A proline in an exposed loop marked this site on the target, an EfeO-type cupredoxin-like domain-containing protein from Alphaproteobacteria. The binder was a nanobody of 112 residues. All structures and outcomes were computed rather than measured, with each effect judged by comparing predicted interfaces.

Target sequence: MGWSRIRILAVCGAAAAQLIASGPVEAKDEQIFQLNIKGNGVPSHQRTIRVTRGDAASIEAQADRPIVLHVHGLKIELEVKPGVPTRVRIPTRATGRFRVELHERGAAAKADHHGAPLAFVEIMPK

Starting nanobody: EVQLVESGGGLVQAGGSLRLSCVASGITVLSSTIAWYRQPPGNERDWVATIYRDETYYADSVKGRFTVSRDNAKNTLYLQMNSLEPEDTATYYCWDFSNNIWGQGTLVTVSS

Computed backbone of the complex, before any changes:
């Protein structure tokens, strides 16, 4: 039920929220993947975001503090305000396995990639 | 055990003001990320404001009219709501992100 219930999305400081409904709200079959970030982790069921190439998909992140999410290889950089669900589209044209990295606000470049990634985005061939 | 209890709701005329309180137990509001949400009748819950340490964040619809604040000695958050409009009518909740705990809500009705 996790991602089909967008109650975590209760939500929407951004103009984009409003998707608190049982089941799909969107007629376009957009998949919305939750990342509930506490400290340096997410729940285990959120650690792999698997989508098919060409599908409409987004990440919706919430965090316990101001952070930036970076998805290497997909050129995603998302500022997440604490307690504010924040959505970003996943580009799904390229297949592959992409790391989701957590950065603190203003700490753009420790350039230190030795920590474990927060999660992965896996874009599967059709 | 974490609890959040909202109070201060009521009936108010458009243009009026109310102050809501969210009393916390089982957590320390100073070190927590706590948000105000509201659920208009027949609609989904919408984010209103968040306090995180000394930082405050507001939805565009309430900026300049609502102010969130904290009293650490009373472990209480406040939402000062000014220049209320009928569109602000909702049940207001406070939410602790880390524990995913909601209060019971307090109803605000703004009449024309």
């Amino acid at each position: 039920m996790g991602w089909s219930r967008i109650r975590i999305l209760a939500v929407c400081g951004a103009a984009a929220a409003q998707l608190i409904a049982s089941g799909p709200v969107e007629a376009k079959d957009e998949q919305i993947f939750q990342l509930n970030i506490k400290g340096n982790g997410v729940p285990s069921h959120q650690r792999t975001i698997r989508v098919t190439r060409g599908d409409a998909a987004s990440i919706e992140a919430q965090a316990d503090r101001p952070i930036v999410l970076h998805v290497h290889g997909l050129k995603i950089e998302l500022e997440v305000k604490p307690g504010v669900p924040t959505r970003v589209r996943i580009p799904t044209r390229a297949t592959g396995r992409f790391r989701v990295e957590l950065h603190e606000r203003g700490a753009a470049a420790k350039a230190d990639h030795h920590g474990a990634p927060l999660a992965f985005v896996e874009i599967m061939p059709k | 055990e974490v609890q959040l209890v909202e109070s201060g709701g009521g009936l108010v005329q458009a243009g009026g003001s109310l102050r809501l309180s969210c009393v916390a137990s089982g957590i320390t509001v100073l070190s927590s990320t706590i948000a105000w949400y509201r659920q208009p009748p027949g609609n989904e819950r919408d984010w209103v404001a968040t306090i995180y340490r000394d930082e405050t964040y507001y939805a565009d619809s309430v900026k300049g009219r609502f102010t969130v604040s904290r009293d650490n000695a009373k472990n209480t958050l406040y939402l000062q709501m000014n220049s209320l409009e009928p569109e602000d009518t909702a049940t207001y909740y406070c939410w602790d992100f880390s524990n995913n705990i909601w209060g019971q809500g307090t109803l605000v009705t703004v009449s024309s």

Residues are numbered sequentially along each chain, not by an antibody scheme. The proline, target Pro82, lay against nanobody Thr33 in CDR1 and Tyr52 and Tyr57 in CDR2. Framework residues Tyr37 and Trp47 met target Gly83 and Val84, while Phe97 in CDR3 covered target Ile37, Gln62, Ala63 and Asp64. Each variant was made from, and compared with, the current lead, initially this design.

## Tyr52 to Arg

Changing Tyr52 to Arg was predicted to impair binding severely. The tyrosine had rested against target Arg65, Pro66 and Pro82, whereas the variant could not be placed with confidence. Arginine probably lacked the ring surface that suits prolines, and it would have brought a positive charge close to Arg65.

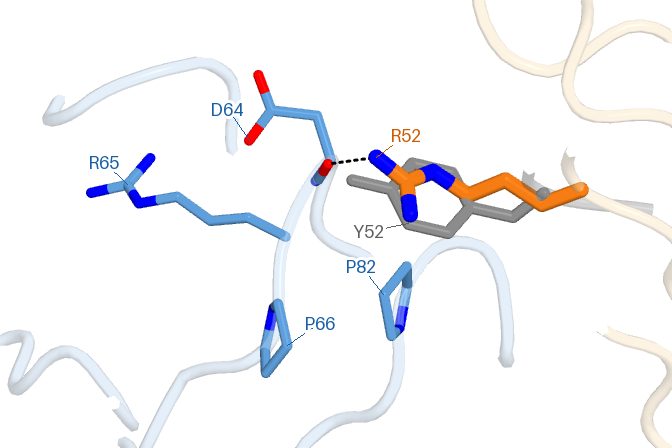
Tyr52 to Arg, with the old side chain gray, the new one orange, and target Asp64, Arg65, Pro66 and Pro82 blue. These views use one predicted model apiece and draw its polar contacts as dashes; the text goes by what most predictions agree on, which may be fewer bonds.

## Thr33 to Asp

The calculation strongly disfavored Thr33 to Asp. Threonine had hydrogen-bonded to the backbone of target Asp64 and touched Pro82, but with aspartate no reliable pose emerged. A carboxylate is costly to shield from water, and this one may also have been repelled by Asp64.

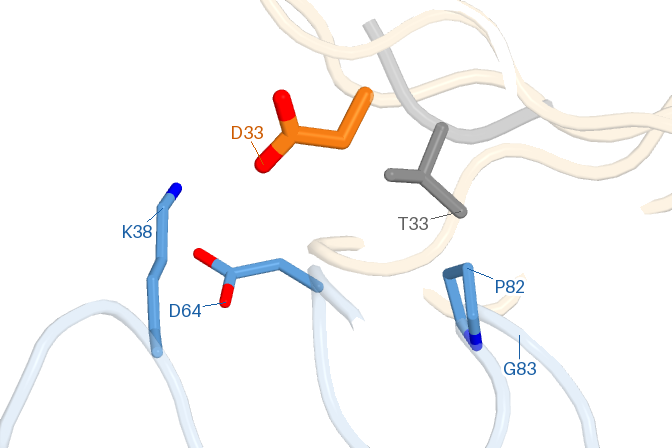
Thr33 to Asp beside target Lys38, Asp64, Pro82 and Gly83.

## Tyr52 to Phe

With Tyr52 to Phe, the modelled interaction got weaker. The ring that had met target Arg65, Pro66 and Pro82 remained, yet the pose became uncertain. Only a hydroxyl was removed, and it had shown no hydrogen bond to the target, so the contacts did not explain the loss.

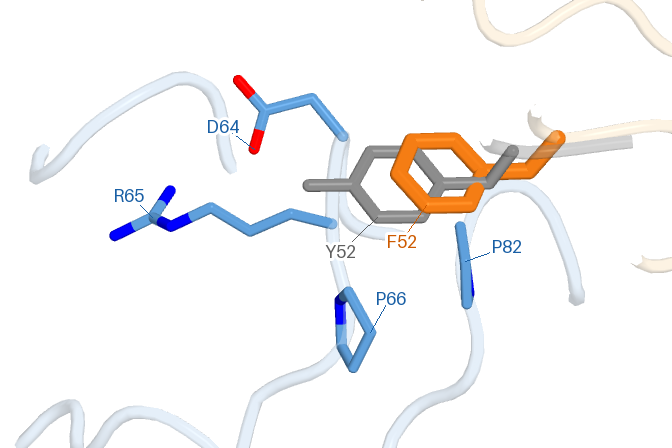
Tyr52 to Phe near target Asp64, Arg65, Pro66 and Pro82.

## Glu55 to Asp

Shortening Glu55 to Asp in CDR2 was predicted to diminish binding. Glutamate had formed a salt bridge with target Arg105, and the variant had no dependable placement. Since aspartate keeps the charge but is one carbon shorter, reach probably mattered.

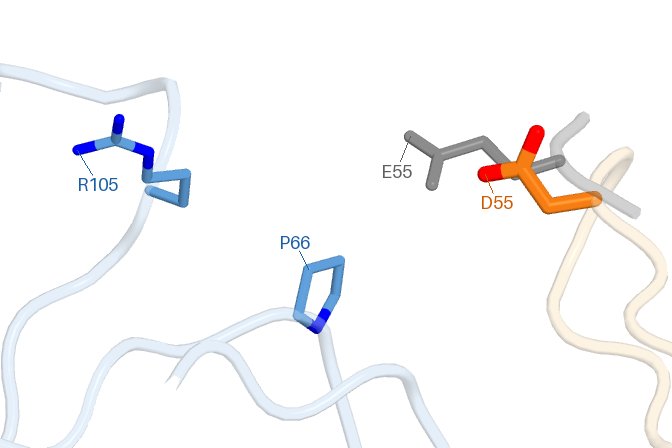
Glu55 to Asp with target Pro66 and Arg105.

## Tyr52 to Asp

Tyr52 to Asp made the modelled interaction much weaker. Packing against target Arg65, Pro66 and Pro82 gave way to an unresolved pose. A negative charge might seem a good partner for Arg65, but it apparently could not replace an aromatic surface.

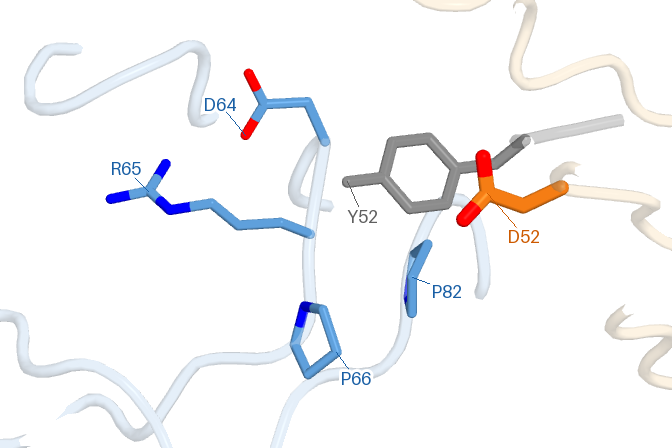
Tyr52 to Asp beside target Asp64, Arg65, Pro66 and Pro82.

## Thr33 to Lys and Tyr52 to Phe

Together, Thr33 to Lys and Tyr52 to Phe were heavily disfavored by the calculation. Both original residues had touched target Pro82, and the variant found no convincing position. The loss exceeded that from Phe52 alone, suggesting that a long, charged lysine fitted poorly where threonine had bonded to the target backbone.

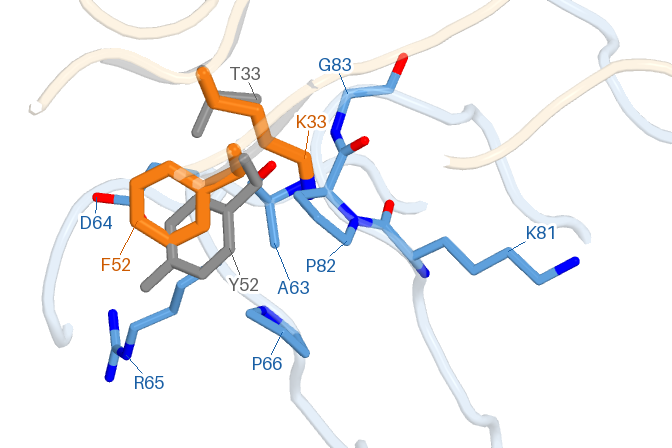
Thr33 to Lys and Tyr52 to Phe, overlaid on the earlier pose near target Asp64, Arg65, Pro66 and Pro82.

## Tyr52 to Trp

Tyr52 to Trp was predicted to improve binding, and this variant became the current lead. Tryptophan kept the packing against target Arg65, Pro66 and Pro82 and added a hydrogen bond to the Asp64 backbone. The nanobody also shifted, and its Phe97 reached target Asn36. An indole offers both a broad face and an NH donor, which plausibly suited prolines lying beside an accessible backbone.

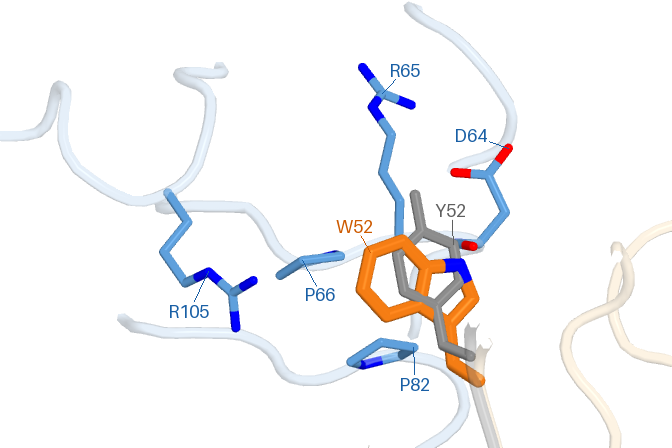
Tyr52 to Trp among target Asp64, Arg65, Pro66, Pro82 and Arg105.

## Tyr57 to Asn

The calculation favored Tyr57 to Asn, which joined Trp52 in the current lead. In the shifted pose, tyrosine had touched target Lys81, Pro82 and Val84. Asparagine retained Lys81 and Val84, while nanobody Glu55 now leaned on Pro82. The smaller side chain may have let CDR2 settle more comfortably around this loop.

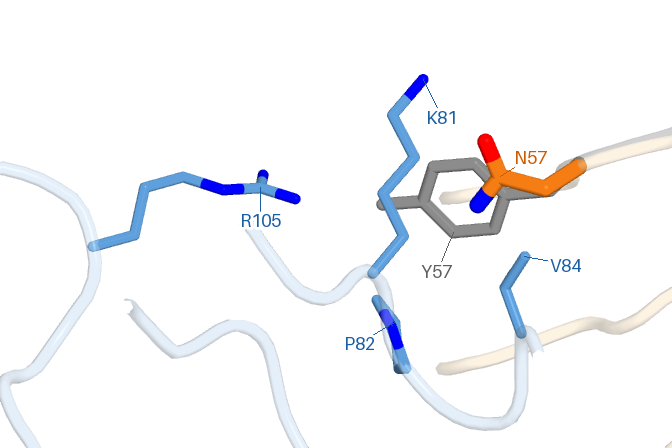
Tyr57 to Asn with target Lys81, Pro82, Val84 and Arg105.

## Thr50 to Lys

Thr50 to Lys, in CDR2, was predicted to diminish binding sharply. Threonine had sat against target Gly83 and hydrogen-bonded to its backbone, and the variant yielded no trustworthy pose. Such a close approach to the backbone probably left little room for lysine.

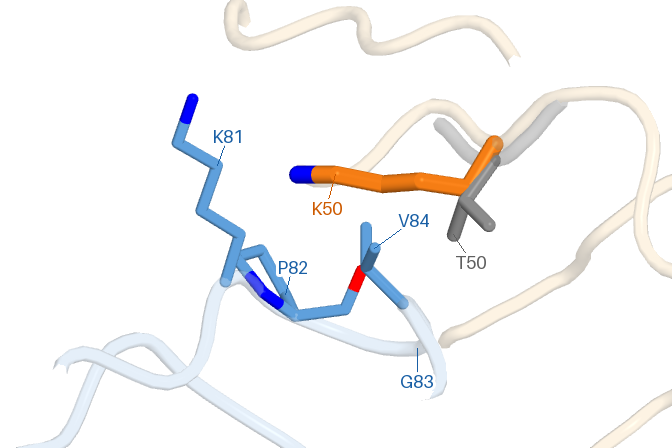
Thr50 to Lys, overlaid on the earlier pose beside target Lys81, Pro82, Gly83 and Val84.

## Trp52 to Phe and Phe97 to Trp

The modelled interaction got far weaker with Trp52 to Phe and Phe97 to Trp. Trp52 had covered target Arg65, Pro66 and Pro82, and Phe97 had spanned target Asn36, Ile37 and Gln62 through Asp64. The new arrangement was uncertain. The smaller ring at 52 probably contributed, so Trp97 could not be judged separately.

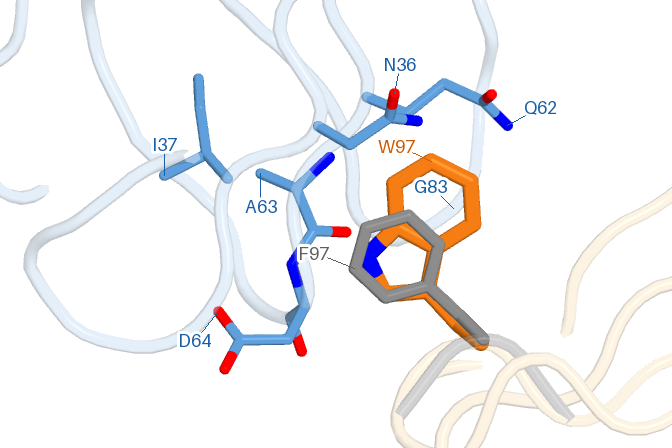
Phe97 to Trp, overlaid on the earlier pose near target Asn36, Ile37, Gln62, Ala63 and Asp64.

## Ser98 to Lys

In CDR3, Ser98 to Lys was strongly disfavored by the calculation. Serine had used its backbone to hydrogen-bond with target Lys38, and the variant could not be reliably positioned. Lysine has the same backbone, so the likely trouble was its side chain, which would have put like charges close together.

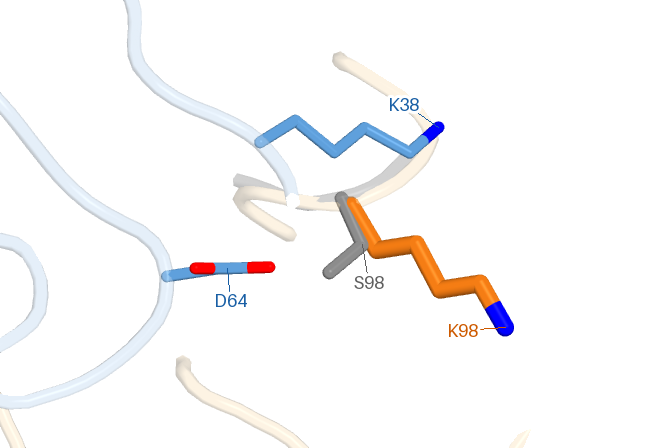
Ser98 to Lys, overlaid on the earlier pose with target Lys38 and Asp64.

## Trp52 to Tyr

Returning Trp52 to Tyr was predicted to impair binding. Tyrosine still met target Arg65, Pro66 and Pro82, but nanobody Phe97 lost its contact with target Asn36. That contact had arrived with tryptophan, suggesting that the ring at 52 influenced how CDR3 was seated.

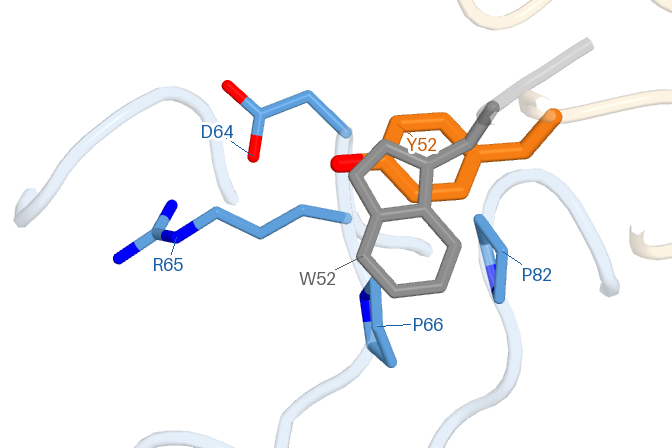
Trp52 to Tyr beside target Asp64, Arg65, Pro66 and Pro82.

## Thr33 to Asp and Ser98 to Thr

Pairing Thr33 to Asp with Ser98 to Thr greatly weakened the modelled interaction. The original residues had hydrogen-bonded to target Asp64 and Lys38, respectively, and the variant gave no clear pose. Asp33 had been damaging alone and could account for this result, leaving the effect of Thr98 unknown.

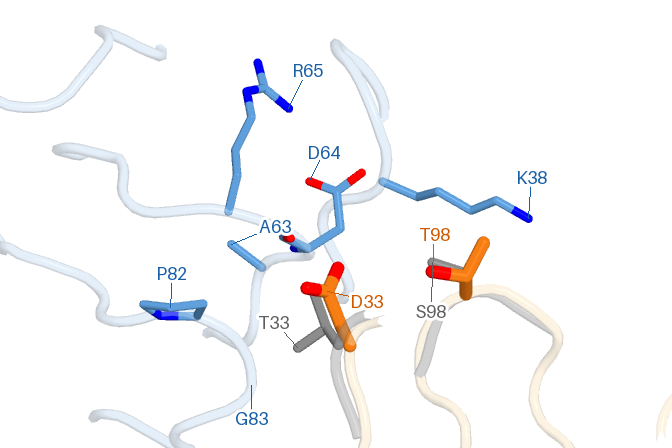
Thr33 to Asp and Ser98 to Thr, overlaid on the earlier pose near target Lys38, Asp64 and Pro82.

## Trp52 to Thr

Trp52 to Thr was predicted to impair binding by a wide margin. The indole had stretched across target Arg65, Pro66 and Pro82, and with threonine the complex was poorly defined. A short, branched side chain probably could not span that patch.

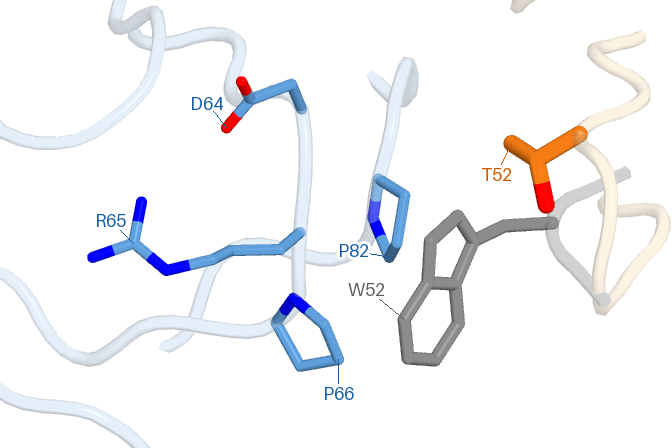
Trp52 to Thr near target Asp64, Arg65, Pro66 and Pro82.

## Thr33 to Val and Trp52 to Phe

The calculation heavily disfavored Thr33 to Val combined with Trp52 to Phe. Valine, shaped like threonine but lacking its hydroxyl, touched target Asp64 without the hydrogen bond and left Pro82. Phe52 kept only target Pro82. The pose shifted, nanobody Tyr37 lost its hydrogen bond to target Gln62, and nanobody Glu55 parted from Pro82 and Arg105. The disruption thus spread beyond the edited positions, though neither edit's share was isolated.

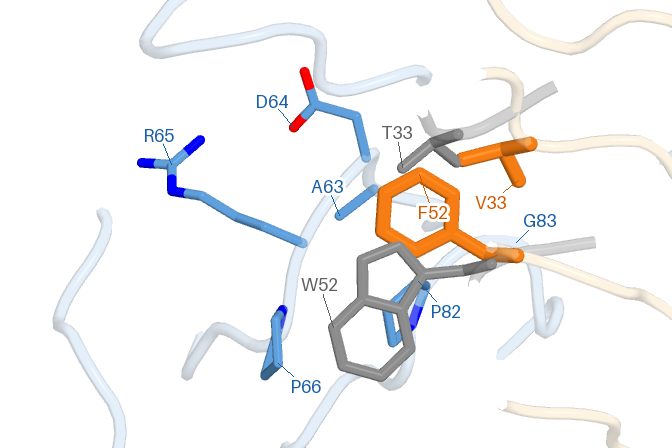
Thr33 to Val and Trp52 to Phe among target Asp64, Arg65, Pro66 and Pro82.

## Glu55 to Val and Ser98 to Leu

With Glu55 to Val and Ser98 to Leu, the modelled interaction became much weaker. Valine made no lasting contact, giving up both target Pro82 and the Arg105 salt bridge, while leucine preserved the backbone bond to target Lys38. Elsewhere, nanobody Thr33 lost its bond to target Asp64, and Trp52 no longer touched target Arg65. The missing salt bridge was a plausible cause, but neither edit was tested alone.

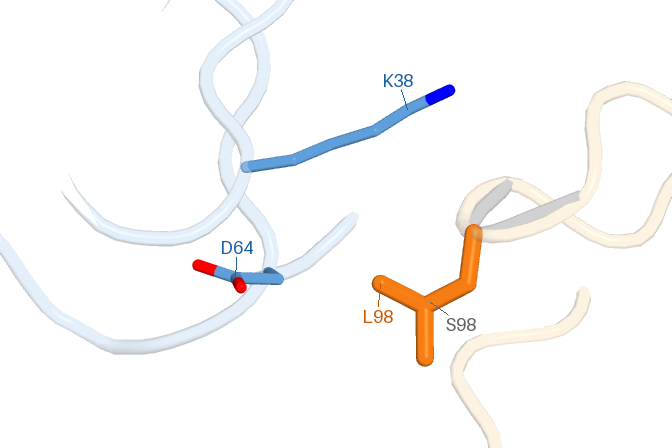
Ser98 to Leu beside target Lys38 and Asp64, with the old binder overlaid on the new pose.

## Glu55 to Ala and Asn57 to Glu

Glu55 to Ala together with Asn57 to Glu was predicted to diminish binding greatly. Glu55 had engaged target Pro82 and Arg105, and Asn57 had touched target Lys81 and Val84. No credible pose remained. Moving the negative charge along CDR2 apparently did not replace the original pairing, even with Lys81 nearby.

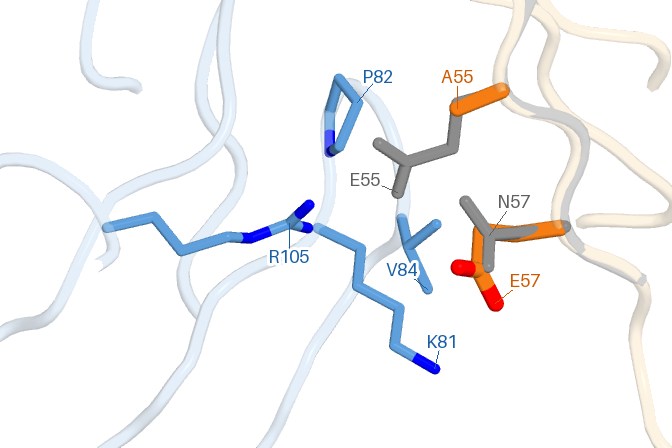
Glu55 to Ala and Asn57 to Glu, overlaid on the earlier pose with target Lys81, Pro82, Val84 and Arg105.

## Thr50 to Ala and Ser98 to Trp

Thr50 to Ala together with Ser98 to Trp was predicted to boost binding, and both edits entered the current lead. Alanine stayed against target Gly83 but lost the hydrogen bond to its backbone, which nanobody Trp47 now supplied. Trp98 kept the backbone bond to target Lys38 and added packing against Lys38 and Asp64, and nanobody Thr33 also gained packing on Asp64. The added surface may have helped, although the gain could be credited only to the pair.

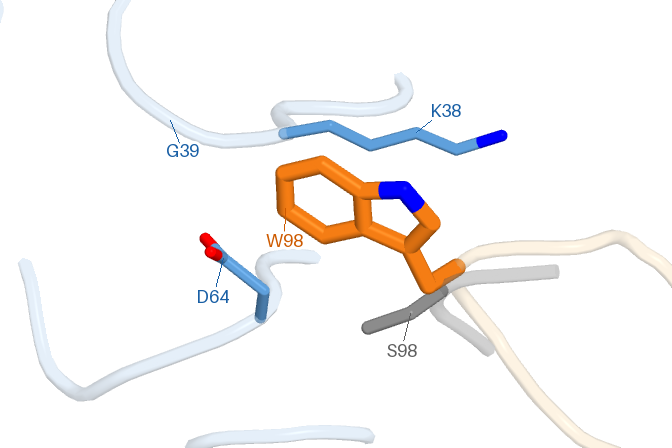
Ser98 to Trp near target Lys38, Gly39 and Asp64.

## What the target asked of a binder

The best design carried Thr50 to Ala, Tyr52 to Trp, Tyr57 to Asn and Ser98 to Trp. Its interface was confidently modelled, and it was predicted to bind far better than the start.

Final nanobody: EVQLVESGGGLVQAGGSLRLSCVASGITVLSSTIAWYRQPPGNERDWVAAIWRDETNYADSVKGRFTVSRDNAKNTLYLQMNSLEPEDTATYYCWDFWNNIWGQGTLVTVSS

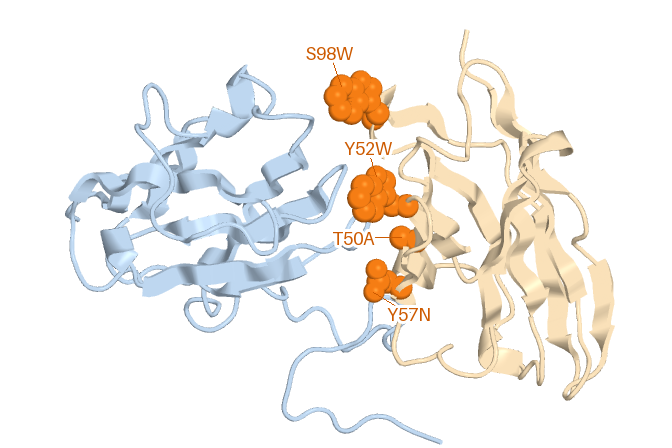
The final complex, with the target pale blue, the binder pale orange and the side chains that differ from the start as orange spheres.

The predictions favored a broad aromatic side chain at nanobody position 52, over target Arg65, Pro66 and Pro82. Tryptophan led, followed by tyrosine and then phenylalanine, although its hydrogen bond to target Asp64 appeared in only some models. In CDR3, Trp95 met target Gln62, Phe97 covered Asn36 through Lys38 and Gln62 through Asp64, and Trp98, favored together with Ala50, lay against Lys38 and Asp64.

Around these rings, the calculation preferred compact residues: Thr33 bonding to the backbone of target Asp64, Ala50 against target Gly83, and Asn57 beside target Lys81 and Val84. Glu55 supplied the charge and reach for target Arg105, and framework Tyr37 and Trp47 added hydrogen bonds to target Gln62 and Gly83.

The predictions argued against charged or small residues at 52, a charge of either sign at 33, lysine at 50 or 98, and variants that shortened or removed the acid at 55. Overall, they favored large rings over the target's exposed side chains, small residues near its backbone, and a glutamate within reach of Arg105.